# Side-chain replacements in a minibinder against an archaeal HEPN domain

A tyrosine on a loop marks one end of the binding site on the target, a HEPN domain-containing protein from unclassified Candidatus Micrarchaeota. From there the site runs across helices bearing small hydrophobic side chains among polar and charged ones.

Target sequence: MRPESLNWLKQAKEDLKTAKINFGQGRWYVVAFFCQQSAEKALKAMIIEEKRVYPDGHGIIEFGRAAKAPKQVLTALVDLNADYAVARYPDAANGVPADAYDETIAKRKLDNLETVWKWVKKWTTRQGKSREN

Starting binder sequence: GPSLREMPIIVIIKNLTVAIGLAKQELARDPENAERIRAQIADIEAAKADMKAGRPPERTRELVDSGALKEMPDVARNIRALVTLLEDVLAEAQ

The 94-residue minibinder met this surface with helices 1 and 4. Each trial altered the best design so far, called the parent. All structures and binding effects were computed, and none was measured.

## 1. L4W

Binder Leu4, on helix 1, lay against target Lys71, Leu74 and Thr75 and was replaced with tryptophan. The result was a large predicted loss. The variant could not be placed reliably on the target, possibly because the indole was too bulky for a space that accommodated leucine.

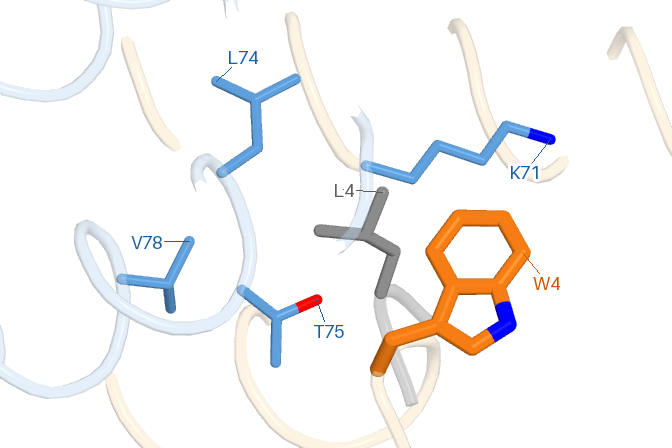
L4W overlaid on the parent's pose, with the old side chain gray, the new one orange and target Lys71, Leu74, Thr75 and Val78 blue. In every panel, a dashed line is a polar contact in that particular model; the text goes by what most predictions agree on, which may be fewer bonds.

## 2. N15Y

Tyrosine replaced Asn15 of helix 1, which only grazed target Ala85. The variant outperformed the parent in silico and succeeded it. Tyr15 rested on Ala85 and hydrogen-bonded to target Asn81, while binder Lys14 gained contact with target Ala82. The longer side chain probably bridged a gap that asparagine had left open.

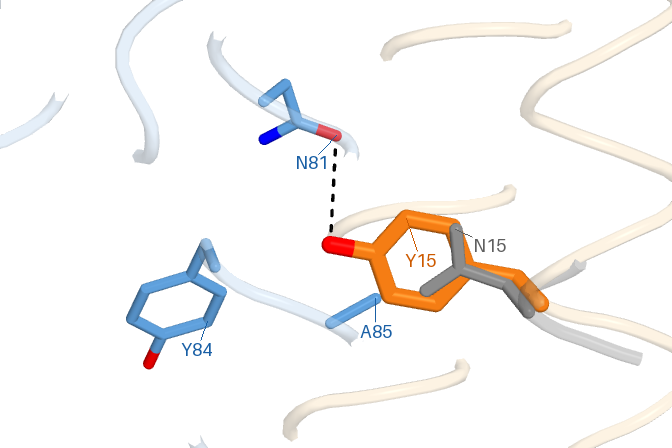
N15Y beside target Asn81, Tyr84 and Ala85.

## 3. Y15K, V18A and L82K

This trial changed the new Tyr15 along with Val18, which touched target Tyr89 and Ala93, and Leu82 of helix 4, which touched target Ile61 and Val78. The predicted effect was strongly negative, and no dependable complex emerged. Removing hydrophobic surface while introducing charges may have been responsible, though the replacements could not be judged separately.

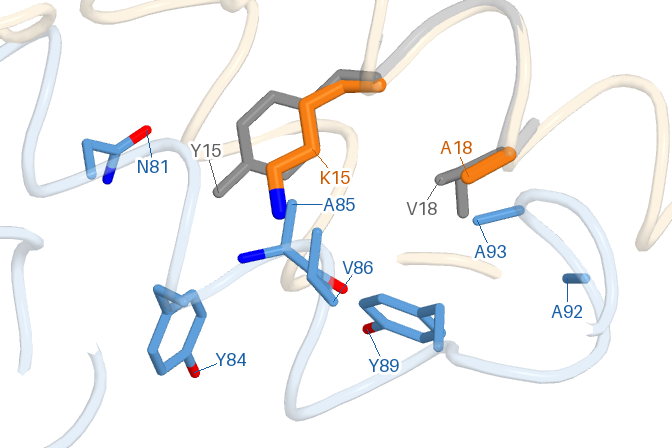
Y15K and V18A overlaid on the parent's pose near target Asn81, Ala85, Tyr89 and Ala93.

## 4. D74E

Asp74 of helix 4, hydrogen-bonded to target Tyr84 and Tyr89, was lengthened to glutamate. The replacement was predicted to be neutral and was not kept. Glu74 merely brushed the tyrosines, but binder Gln25 gained a hydrogen bond to the backbone of target Asp91, perhaps offsetting the lost bonds.

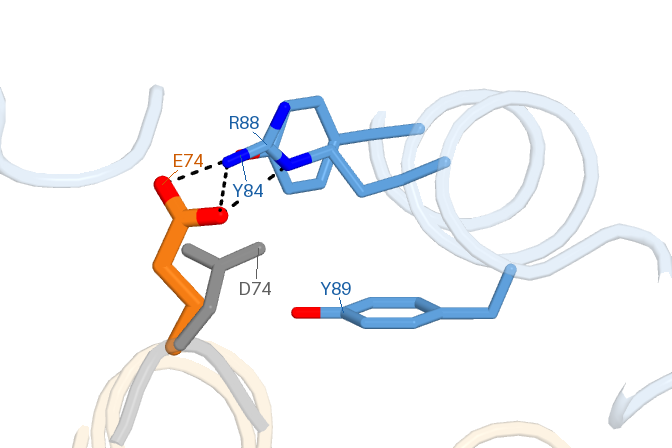
D74E with target Tyr84, Arg88 and Tyr89.

## 5. V75I

Val75 of helix 4, which sat against target Tyr89, became isoleucine. By the model, binding was about as likely as before, so the parent stayed. Ile75 met the same ring, suggesting that the extra carbon found little more to cover.

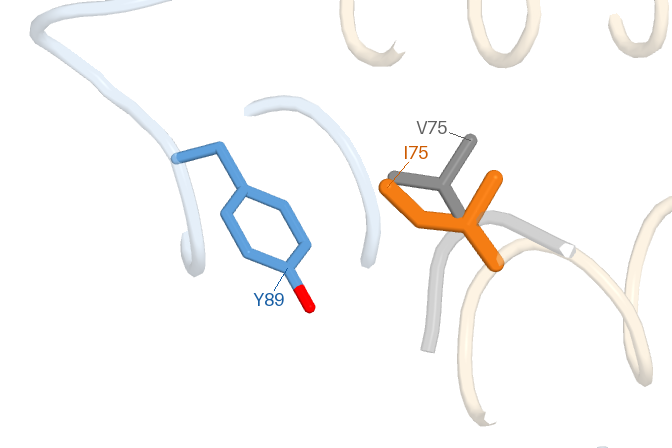
V75I next to target Tyr89.

## 6. M7H

Histidine took the place of Met7, which reached from helix 1 to target Val78 and Asp79. There was no appreciable predicted change, and methionine was retained. His7 kept both contacts, and this partly polar patch seemed to tolerate either side chain.

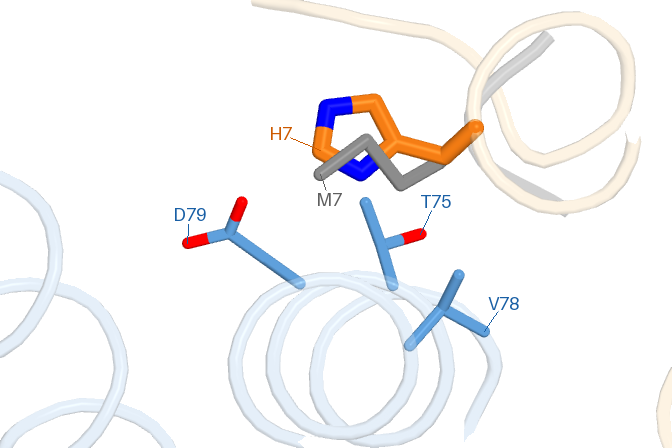
M7H with target Thr75, Val78 and Asp79.

## 7. R77V, L82A and E92G

These replacements all fell on helix 4. Arg77 had touched target His58 and hydrogen-bonded to the Gly57 backbone, Leu82 had covered target Ile61 and Val78, and Glu92 had formed a salt bridge with target Lys71. The variant underperformed severely in silico and had no reliable binding position. Stripping polar and hydrophobic contacts together probably left too little to hold the helix.

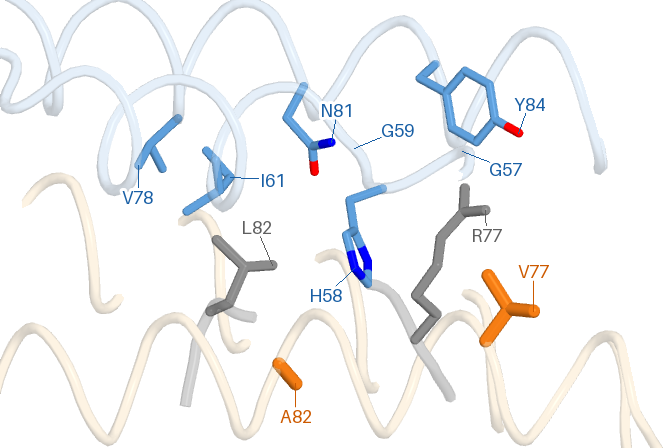
R77V and L82A overlaid on the parent's pose near target Gly57, His58, Ile61 and Val78.

## 8. V18I and L82F

Two hydrophobic binder residues were enlarged: Val18, beside target Tyr89 and Ala93, and Leu82, beside target Ile61 and Val78. A large predicted loss followed. The modelled arrangement was too uncertain to interpret, although crowding at either position was plausible.

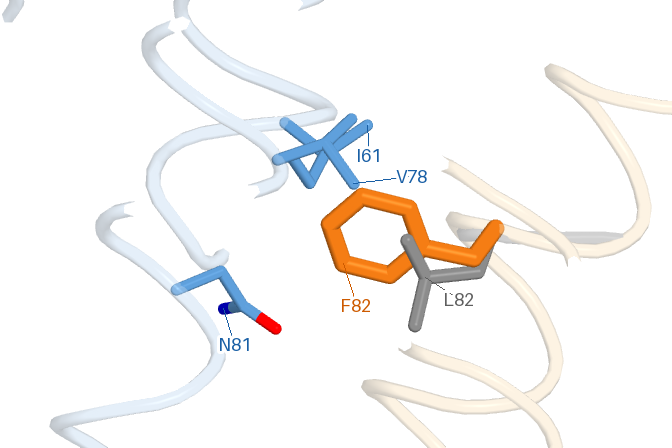
L82F overlaid on the parent's pose with target Ile61, Val78 and Asn81.

## 9. V11L and L82K

Binder Val11, which touched target Val78 and Ala82, became leucine, while Leu82, which shared Val78 with it, became lysine. The model rated this variant far less likely to bind and found no convincing placement. Burying a charge against hydrophobic residues was a likely cause, but V11L could have contributed.

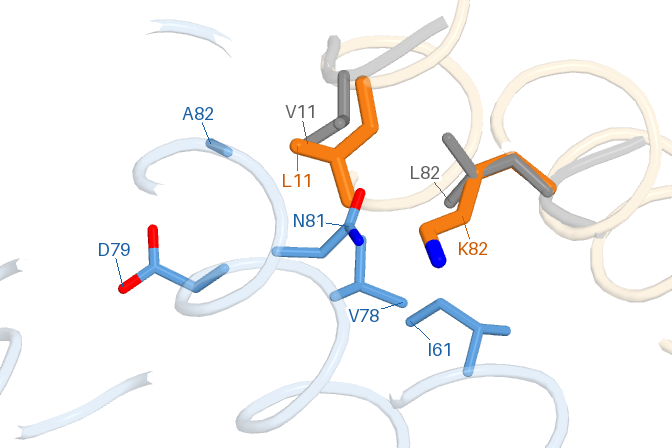
V11L and L82K overlaid on the parent's pose near target Ile61, Val78 and Ala82.

## 10. V18I

Binder Val18, in contact with target Tyr89 and Ala93, was changed to isoleucine alone. This was predicted to be beneficial and was carried forward. Ile18 lay against target Ala85 and Tyr89, probably filling the space between them better, and binder Gln25 hydrogen-bonded to the backbone of target Asp91. The result pointed to L82F as the likely liability in trial 8.

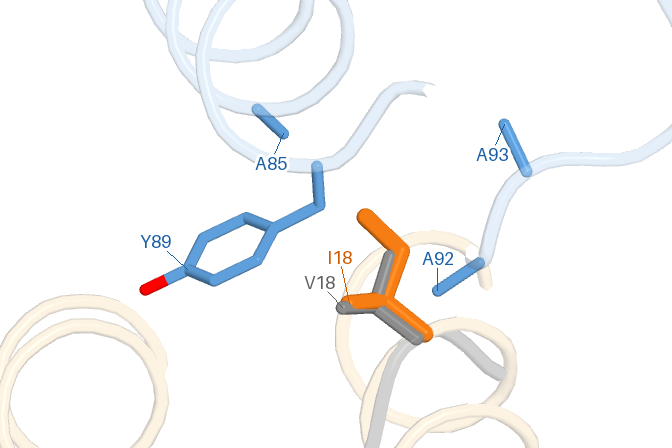
V18I among target Ala85, Tyr89, Ala92 and Ala93.

## 11. Y15V

Valine replaced binder Tyr15, which lay over target Asn81 and Ala85 and hydrogen-bonded to the former. The change was predicted to be strongly deleterious. Val15 scarcely reached Ala85, and binder Asp74 lost its hydrogen bond to target Tyr84. As with the original asparagine, a short side chain apparently could not span the gap.

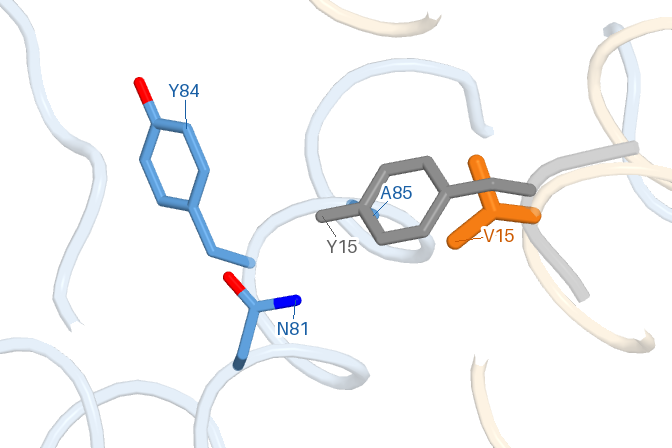
Y15V facing target Asn81, Tyr84 and Ala85.

## 12. Y15R, L82I and L85R

Arginine replaced both binder Tyr15, the partner of target Asn81, and Leu85, which lightly touched target Ile61, Arg65, Leu74 and Val78. Binder Leu82, on Ile61 and Val78, became isoleucine. The variant greatly underperformed in silico, with no trustworthy bound structure. Charges on largely nonpolar surface may have been costly, as may the altered branching at position 82.

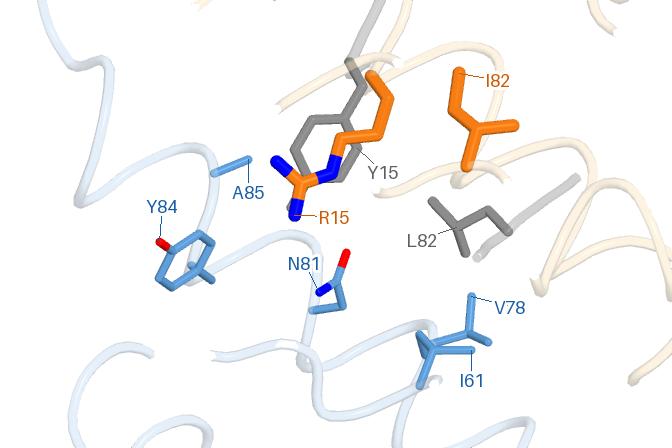
Y15R and L82I overlaid on the parent's pose near target Ile61, Val78, Asn81 and Ala85.

## 13. I18V and A81Y

Binder Ile18, on target Ala85 and Tyr89, reverted to valine, and Ala81 of helix 4, on target Ile61 and Glu62, became tyrosine. The predicted loss was large. Val18 kept only Tyr89, whereas Tyr81 touched target Gly59 and hydrogen-bonded to Glu62. Undoing trial 10 presumably accounted for some of the loss, but the contacts did not explain its size.

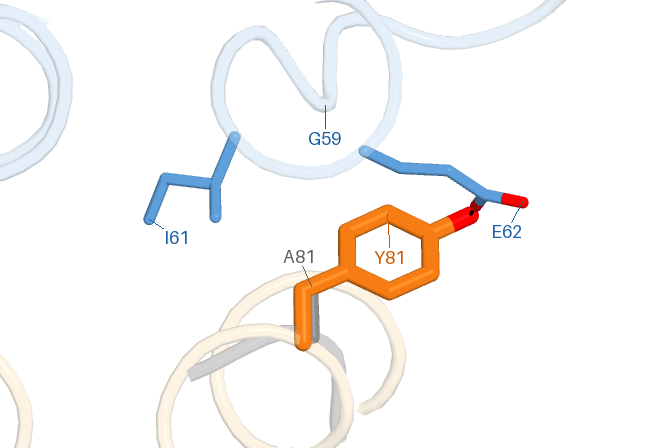
A81Y with target Gly59, Ile61 and Glu62.

## 14. Q25N, D74E and L85F

In the parent, Gln25 bonded to the backbone of target Asp91, Asp74 engaged target Tyr84, Arg88 and Tyr89, and Leu85 skimmed the patch around target Val78. Replacing all three had a negative predicted effect. Phe85 settled against target Leu74, Thr75 and Val78, but Asn25 made no lasting contact and Glu74 retained only Tyr84. The lost polar interactions may have outweighed the added packing.

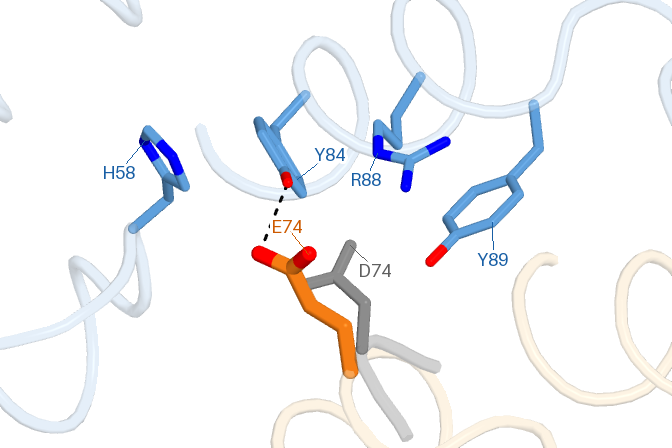
D74E near target His58, Tyr84, Arg88 and Tyr89.

## 15. M7L and N78Q

Binder Met7, on target Val78 and Asp79, became leucine, and Asn78 of helix 4, hydrogen-bonded to target Asn81, became glutamine. The pair gave a predicted gain and entered the parent. Leu7 added contact with target Thr75, while Gln78 kept the hydrogen bond and reached target Tyr84. Binder Arg77 also formed a salt bridge with target Asp56. Broader packing probably helped, though neither replacement was tested alone.

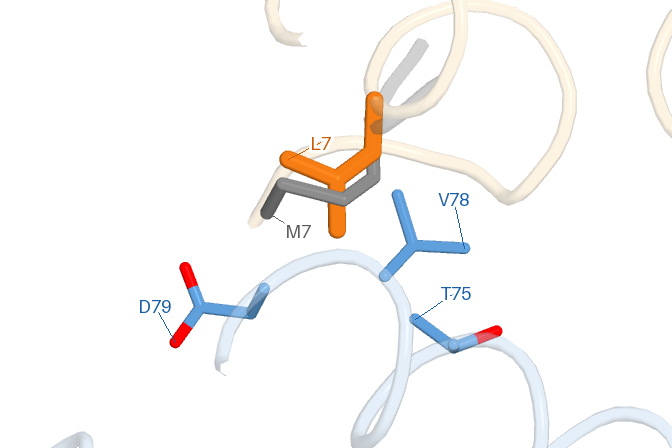
M7L alongside target Thr75, Val78 and Asp79.

## 16. P8T, K14L and Q40N

The binder residues replaced were Pro8, on target Val78, Lys14, on target Ala82, and Gln40 of helix 2, which had no persistent target contact. By the model, the variant was more likely to bind, and it was kept. Leu14 covered target Ala82 and Ala85, Thr8 only grazed Val78, and Asn40 stayed out of the interface. Leucine plausibly suited the alanines better than lysine had, but its contribution was not isolated.

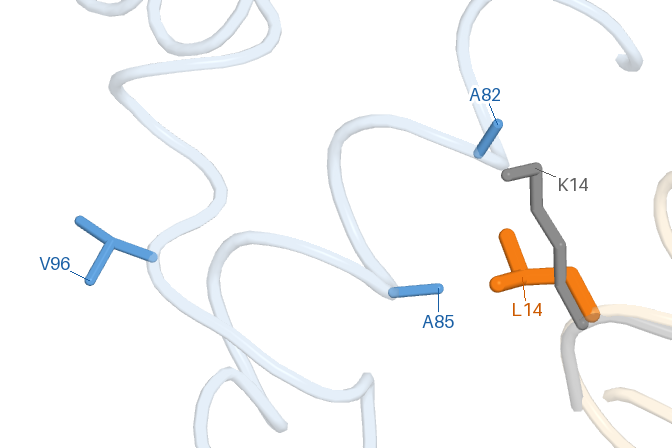
K14L with target Ala82, Ala85 and Val96.

## The final design and what the predictions favored

The best design came from trial 16 and carried M7L, P8T, K14L, N15Y, V18I, Q40N and N78Q. It far outperformed the starting design in silico, and its interface was modelled with confidence.

Final binder sequence: GPSLRELTIIVIILYLTIAIGLAKQELARDPENAERIRANIADIEAAKADMKAGRPPERTRELVDSGALKEMPDVARQIRALVTLLEDVLAEAQ

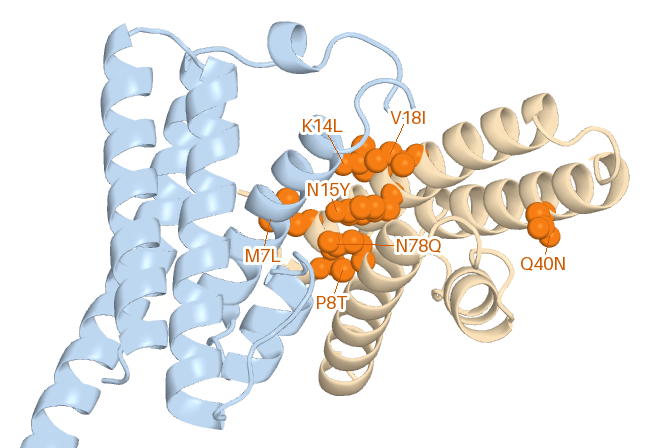
The final complex, with the target pale blue, the binder pale orange and side chains that differ from the start as orange spheres.

On binder helix 1, the predictions favored an aliphatic stripe of Leu4, Leu7, Val11, Leu14, Ile18 and Leu22, running from target Leu74 to the Tyr89 loop. Position 15 did best with tyrosine, long enough to cover target Ala85 and hydrogen-bond to Asn81.

On helix 4, the favored design placed Ala81, Leu82 and Leu85 around target Ile61, and Val75 on target Tyr89. Polar binder residues completed the face: Asp74 bonded to target Tyr84 and Tyr89, Gln78 to Asn81, Arg77 to Asp56 and Glu62, and Asp88 to Arg65.

The predictions argued against tryptophan at binder position 4 and a short side chain at 15. Less certainly, since these changes came only in combinations, they also disfavored a bulky residue at 81, new charges in the hydrophobic face and the tested replacements of Leu82.